# Nanobody substitutions at an aromatic and acidic site on a DUF2442 protein

The site on this bacterial DUF2442 domain-containing protein sets aromatic rings beside acidic side chains and loop backbone. A binder must cover the nonpolar surface while leaving nearby polar groups with partners, either its own atoms or water.

Target sequence: MHEVKNALYIKEYIIEIEFENGKKKRIDFKKFLYGEVFEPLNSLKKFKNFRIDKQLGTIVWDTGADFCPDFLYSYMEKIKESQVS

Starting nanobody (VHH): QVQLVESGGGLVQAGGSLRLACIASGRLFSGLAVAWFRQAPGKEREFVAAITASGRITYYGESVKGRFTISRDNAKNTVYLQMNRLKPEDTAVYFCAATYLSITFLTEPRGYVFWGQGTQVTVSS

Structure prediction before any mutation:
């Protein structure tokens, strides 16, 4: 299991996820923000208001949404770092 | 996208057994939690069983606990539902579903973002 150590908001719906093994990924979450649980995060105010839950080892929101850390680790993101700055 | 296809449904006598399979396309399957839900005509969709992405934690609806077993084989992108000691009340369309969620909402349909088309299970008395 690849636990999430830290998360940093970048812009729009992009968050940089740092895993416990030191790897960092910038993930565009927009494509996942559908369905009853995830749809509220289309509000940027809500989307930016995240934290790391150390018991779950992943990113969580007060809306009840989270993401499985192994999903985040396995997801192949095509966004290059130059595209986010 | 993840596509889910159920198989293994059919007609069985009460007291019998069936094994359902939920087969996923896509390489992200090992990162998804998977559940089975069922729906009988005129009734709301009922939670049956769920398994976390790691396979370490399983959940069961009260009506199936002790009779049904959920398991996963990530090498085959497949989740199984072993259904034993079937009752006429188990008659329904069984749907598999998958989600990005870690452990929250795994027993509720609203937590799931990918759904199969369903397979009919009919238990005769």
């Amino acid at each position: 299991m690849h636990e999430v150590k830290n998360a940093l908001y970048i812009k729009e719906y992009i968050i940089e996820i740092e895993f416990e093994n030191g790897k960092k990924k910038r993930i565009d979450f927009k494509k996942f923000l559908y369905g009853e649980v995830f749809e509220p995060l289309n509000s940027l105010k809500k989307f930016k208001n995240f934290r790391i839950d150390k018991q779950l080892g992943t990113i969580v929101w007060d809306t009840g949404a989270d993401f499985c850390p192994d999903f985040l680790y396995s997801y192949m993101e095509k966004i290059k770092e130059s595209q986010v700055s | 996208q993840v596509q889910l296809v159920e198989s293994g449904g059919g007609l069985v006598q009460a007291g019998g057994s069936l094994r359902l399979a939920c087969i996923a396309s896509g390489r992200l399957f090992s990162g998804l939690a998977v559940a089975w839900f069922r729906q009988a005509p005129g009734k709301e969709r009922e939670f049956v069983a769920a398994i976390t992405a790691s396979g370490r934690i399983t959940y069961y609806g009260e009506s199936v606990k002790g009779r049904f077993t959920i398991s996963r084989d990530n090498a085959k992108n497949t989740v199984y539902l072993q259904m034993n000691r079937l009752k006429p009340e188990d008659t329904a369309v069984y749907f598999c579903a998958a989600t990005y969620l870690s452990i929250t909402f795994l027993t509720e349909p609203r937590g799931y973002v990918f759904w199969g088309q369903g397979t009919q299970v009919t238990v005769s008395s």

Residues are numbered sequentially along each chain, without an antibody numbering scheme. Each round makes substitutions in the incumbent, the best nanobody so far, and is compared with it. All structures here are computed, and every effect is assessed at the modelled interface rather than measured.

## 1. G31M

G31M in CDR1 leaves predicted affinity about the same, and the starting design stays. The glycine only grazes target C68, D70 and F71, whereas methionine lies against D70, F71 and S74. Binder S102 also gains a hydrogen bond to target D66. There is room for a flexible side chain here, but filling it brings no clear return.

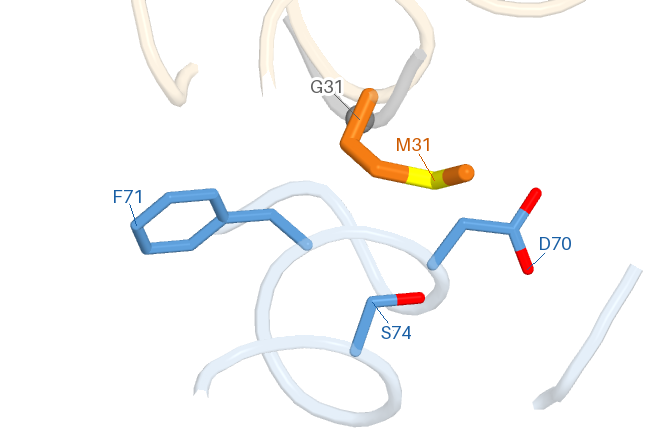
G31M beside target D70, F71 and S74, with the old side chain gray, the new one orange and target residues blue. Dashes in these pictures mark polar contacts in a single prediction; a bond that most other predictions lack is treated as absent in the text.

## 2. R27G + G31R

R27G + G31R in CDR1 is predicted to diminish binding. Beforehand, R27 brushes target M76 and G31 skims C68, D70 and F71. The variant cannot be placed reliably on the target, so its contacts are unknown. Moving a glycine may alter the loop's shape, but neither substitution can be singled out.

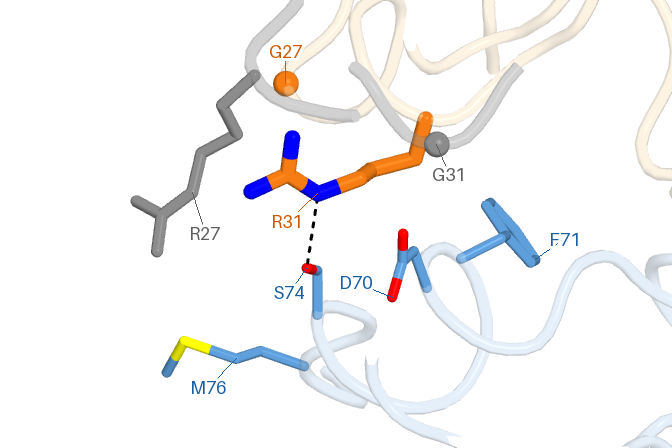
R27G + G31R with target D70, F71, S74 and M76.

## 3. V113F

With V113F in CDR3, the nanobody is less likely to bind, by the model. Valine rests against target Y34 and F38, while the phenylalanine variant has no dependable pose. A rigid ring may be hard to accommodate beside those two aromatics.

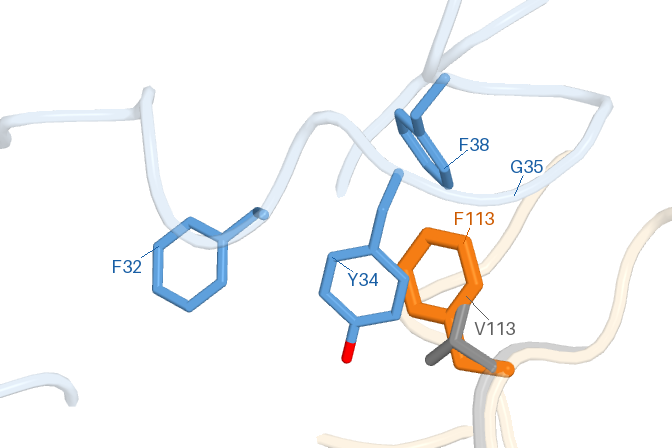
V113F near target F32, Y34, G35 and F38.

## 4. R56Y

R56Y in CDR2 makes little difference to predicted binding and is not retained. Arginine makes only glancing contact with target M1, and tyrosine finds no consistent partner. The position appears peripheral in this design.

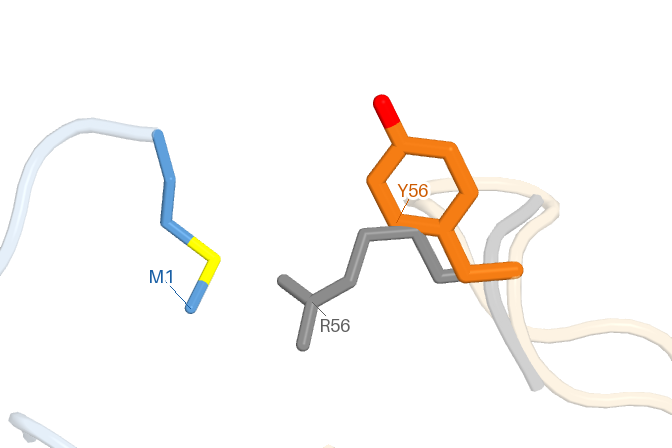
R56Y and target M1.

## 5. Y100I

Predicted affinity is lower with Y100I in CDR3. The tyrosine nestles among target F32, F38, F67 and F71, hydrogen-bonds to Y34, and forms a backbone-to-backbone hydrogen bond with C68. With isoleucine, the binding geometry becomes uncertain. Isoleucine is hydrophobic but lacks both the broad ring and the hydroxyl, a combination that probably suits this aromatic cluster.

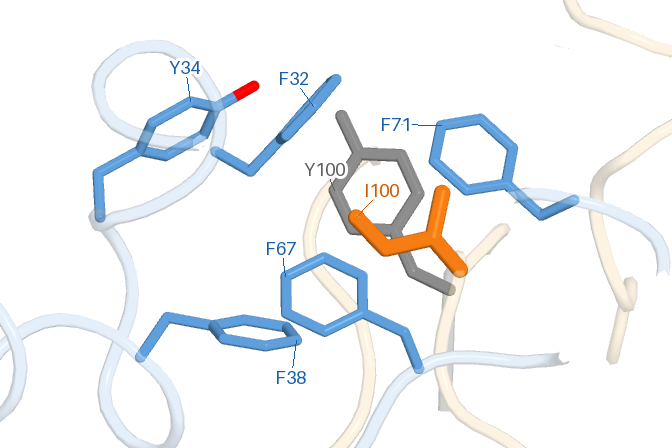
Y100I among target F32, Y34, F38, F67 and F71.

## 6. V113M

V113M is predicted to bind about as well as the incumbent, which keeps its valine. Methionine meets the same target residues, Y34 and F38. Together with round 3, this suggests that a longer side chain fits if it can bend, although the extra length offers no evident advantage.

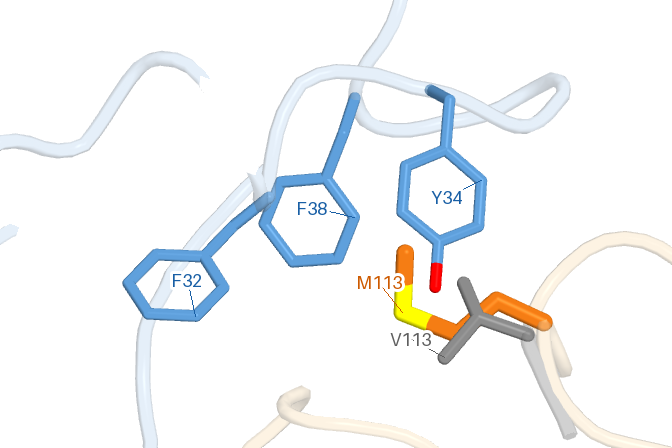
V113M beside target F32, Y34 and F38.

## 7. F105T

The F105T variant, altered in CDR3, is predicted to bind worse. Phenylalanine covers target V37 and G64, and no trustworthy pose emerges with threonine. Glycine leaves backbone accessible to a flat ring, and a short, polar side chain probably cannot cover that surface and the valine together.

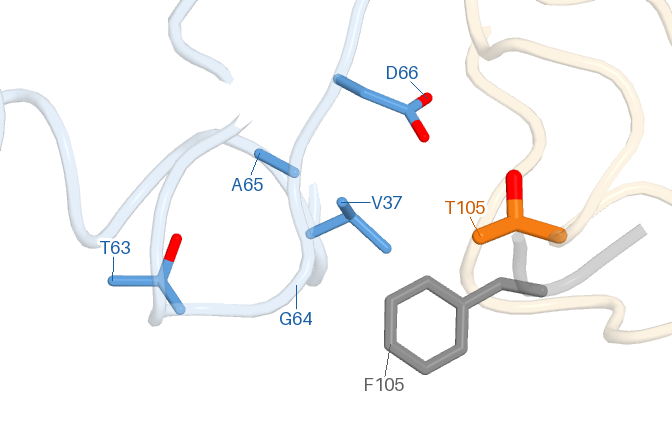
F105T with target V37, T63, G64, A65 and D66.

## 8. R27V

R27V is predicted to boost binding and becomes the incumbent. Arginine's marginal contact with target M76 gives way to a valine with no persistent target contact, and binder L28 stops resting on target F71. These contacts do not explain the gain. The result does suggest that losing the arginine is not, by itself, what hurts in round 2.

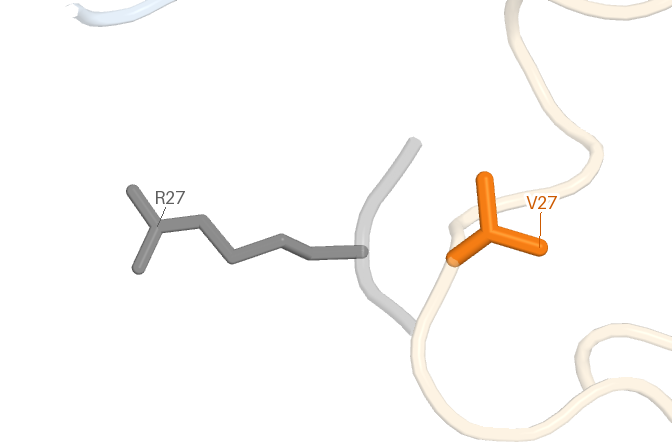
R27V with the old binder laid onto the new pose, where no target residue is close enough to be drawn.

## 9. T104S + F105H

T104S + F105H in CDR3 lowers predicted affinity. T104 hydrogen-bonds to the backbone of target G64, but serine only grazes G64 and D66. Histidine barely reaches target V37 and G64, which phenylalanine covers. Elsewhere, binder L28 gains contact with target S74, and binder V113 loses Y34. Both substitutions loosen the hold around G64, a plausible cause, though their shares cannot be separated.

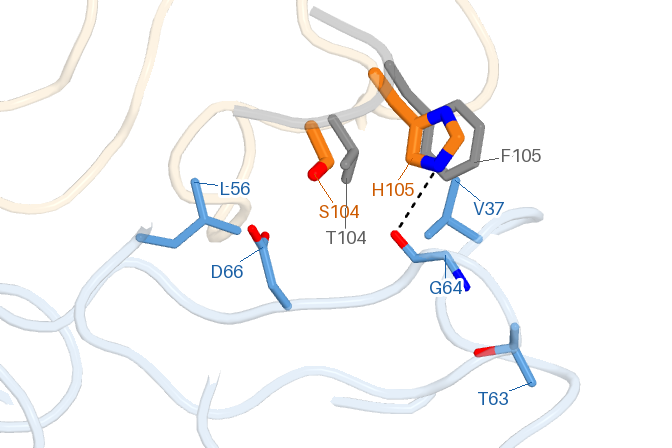
T104S + F105H near target V37, L56, T63, G64 and D66.

## 10. R56K + S102R

The model makes R56K + S102R less likely to bind. In CDR2, lysine loses the faint contact with target M1. In CDR3, arginine keeps serine's backbone hydrogen bond to target D66, adds one to the backbone of L56, and lies along L56, T58, C68 and P69. Confining a long, charged side chain may cost more than these contacts return, but the lysine could also contribute.

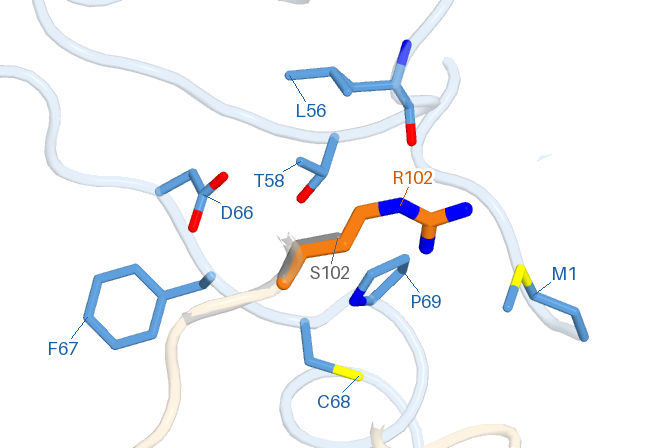
S102R with target M1, L56, T58, D66, F67, C68 and P69.

## 11. A53V

Predicted affinity is higher with A53V in CDR2, which joins R27V in the incumbent. Alanine scarcely reaches target C68, while valine sits against it, and binder S102 gains a hydrogen bond to target D66. Three contacts disappear: binder I103 with target L56, binder T104 with the G64 backbone, and binder V113 with Y34. Better nonpolar coverage of C68 may outweigh these losses, although the rearrangement extends well beyond the valine.

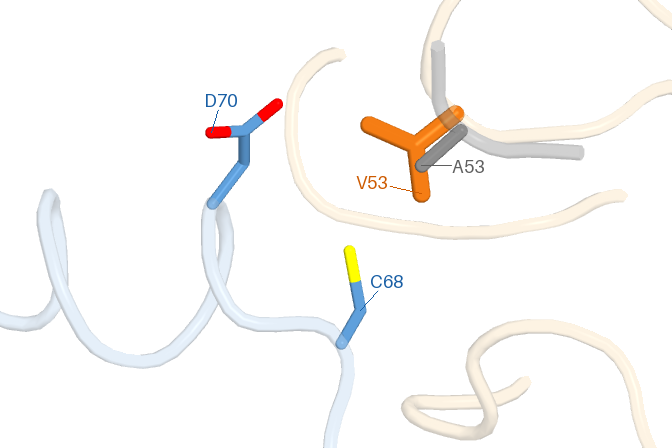
A53V beside target C68 and D70.

## 12. V53G + S102N

V53G + S102N is predicted to bind better, and both substitutions are carried forward. Glycine gives up most of valine's contact with target C68. Asparagine retains serine's contact with C68 and backbone hydrogen bond to D66, drops the other D66 hydrogen bond, and settles against T58 and D66.

Binder L28 now meets target F71 and Y75, and binder R56 meets M1, while binder L101 loses D66 and V113 loses F38. Glycine may make room for the asparagine, but neither is tested alone. Valine at 53 is evidently not essential.

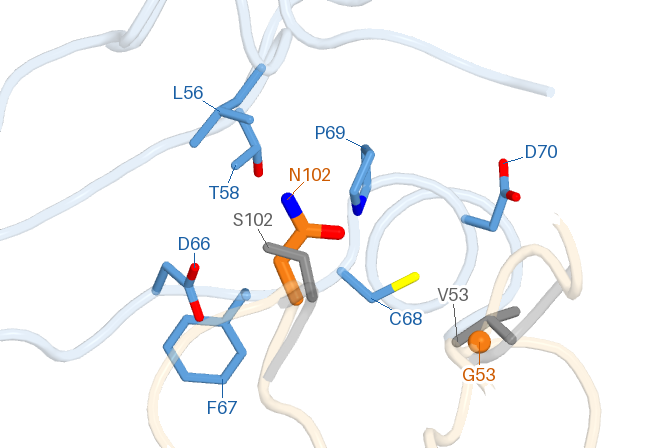
V53G + S102N with target L56, T58, D66, F67, C68, P69 and D70.

## 13. L101Q

L101Q in CDR3 is predicted to diminish binding sharply. Leucine fits against target V37, F38 and A65. Glutamine loses V37, contacts F38, A65 and D66, and hydrogen-bonds to D66 and the G64 backbone. Binder V113 regains target F38.

Meanwhile, binder I103 loses its backbone hydrogen bond to D66, and binder T104 loses its D66 contact and the G64 hydrogen bond that it again makes in the incumbent. The amide seems to take its neighbors' partners while covering the nonpolar patch less well.

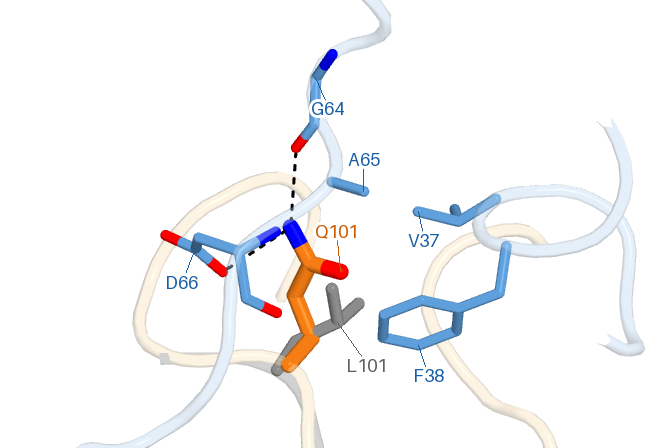
L101Q among target V37, F38, G64, A65 and D66.

## 14. L101W

Predicted affinity is much lower with L101W. Leucine's fit against target V37, F38 and A65 gives way to a complex that cannot be modelled with confidence. Tryptophan is probably too bulky. With round 13, this suggests that both size and nonpolar character matter here.

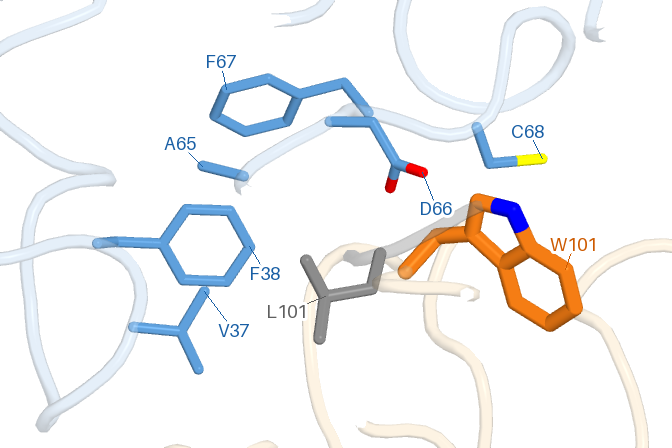
L101W with target V37, F38, A65, D66, F67 and C68.

## 15. S30D

S30D in CDR1 leaves the nanobody less likely to bind, by the model. Serine lightly touches target F71 and S74, and aspartate brushes only F71. So small a contact change explains little, though a negative charge may be unwelcome near a surface that includes target D70.

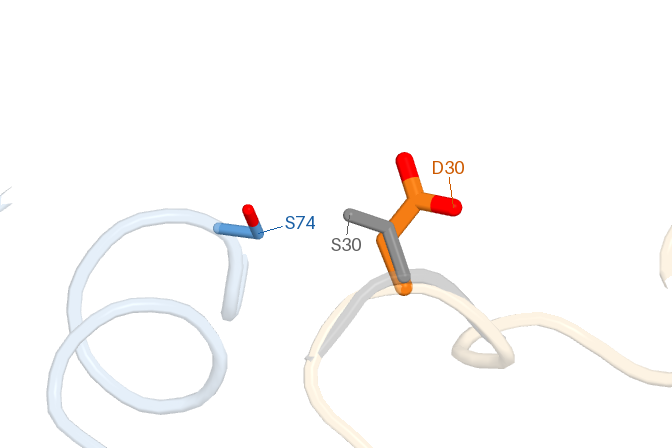
S30D beside target S74.

## 16. R110H

R110H in CDR3 is predicted to bind worse. Arginine lies against target E36 and forms a salt bridge with it. Histidine keeps the contact but not the bridge. Being shorter and mostly uncharged at neutral pH, it is probably a poorer partner for the carboxylate.

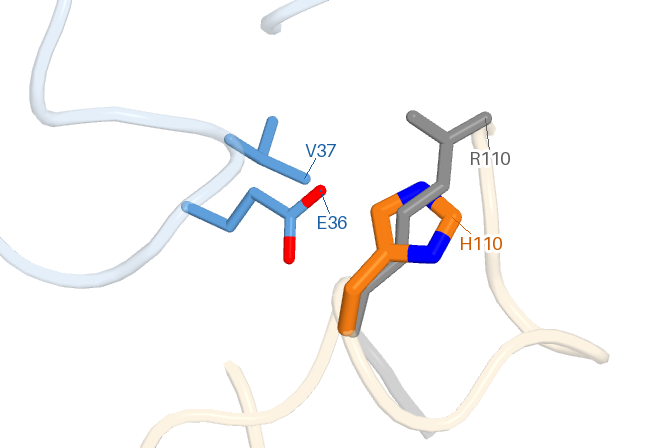
R110H near target E36 and V37.

## The resulting design

The best design is the incumbent from round 12, carrying R27V + A53G + S102N relative to the start. It is predicted to bind far better than the starting nanobody, and its interface is modelled with confidence.

Final sequence: QVQLVESGGGLVQAGGSLRLACIASGVLFSGLAVAWFRQAPGKEREFVAAITGSGRITYYGESVKGRFTISRDNAKNTVYLQMNRLKPEDTAVYFCAATYLNITFLTEPRGYVFWGQGTQVTVSS

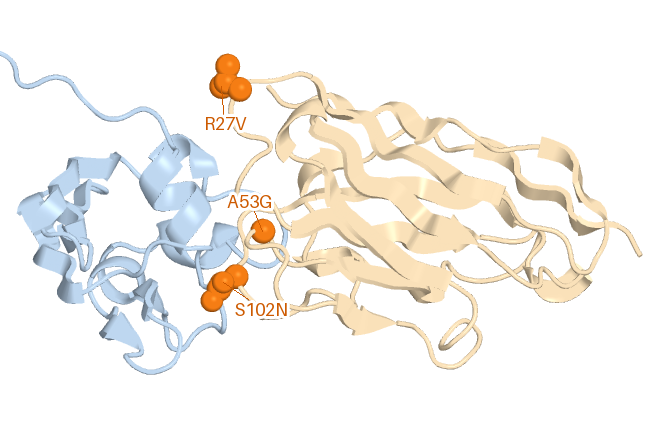
The whole final complex, with the target pale blue, the binder pale orange and side chains that differ from the start as orange spheres.

## What the predictions favor

CDR3 carries most of the interface. The predictions favor tyrosine at binder position 100 for the target's aromatic cluster, a medium-sized hydrophobic leucine at 101 for V37, F38 and A65, and phenylalanine at 105 over V37 and G64. Position 113, beside target Y34, accepts valine or methionine.

Polar contacts surround this core. Binder N102, I103 and T104 hydrogen-bond to target D66, T104 also engages the G64 backbone, and R110 supplies a positive charge for E36. Asparagine at 102 is supported only together with glycine at 53. In CDR1, L28 and L32 cover target F71, and valine is preferred to arginine at 27 for reasons the contacts leave open.

The predictions argue most strongly against glutamine or tryptophan at binder position 101. They also disfavor isoleucine at 100, threonine at 105, phenylalanine at 113, histidine at 110 and aspartate at 30. Added contacts alone are a poor guide, particularly when they displace existing ones around target G64 and D66.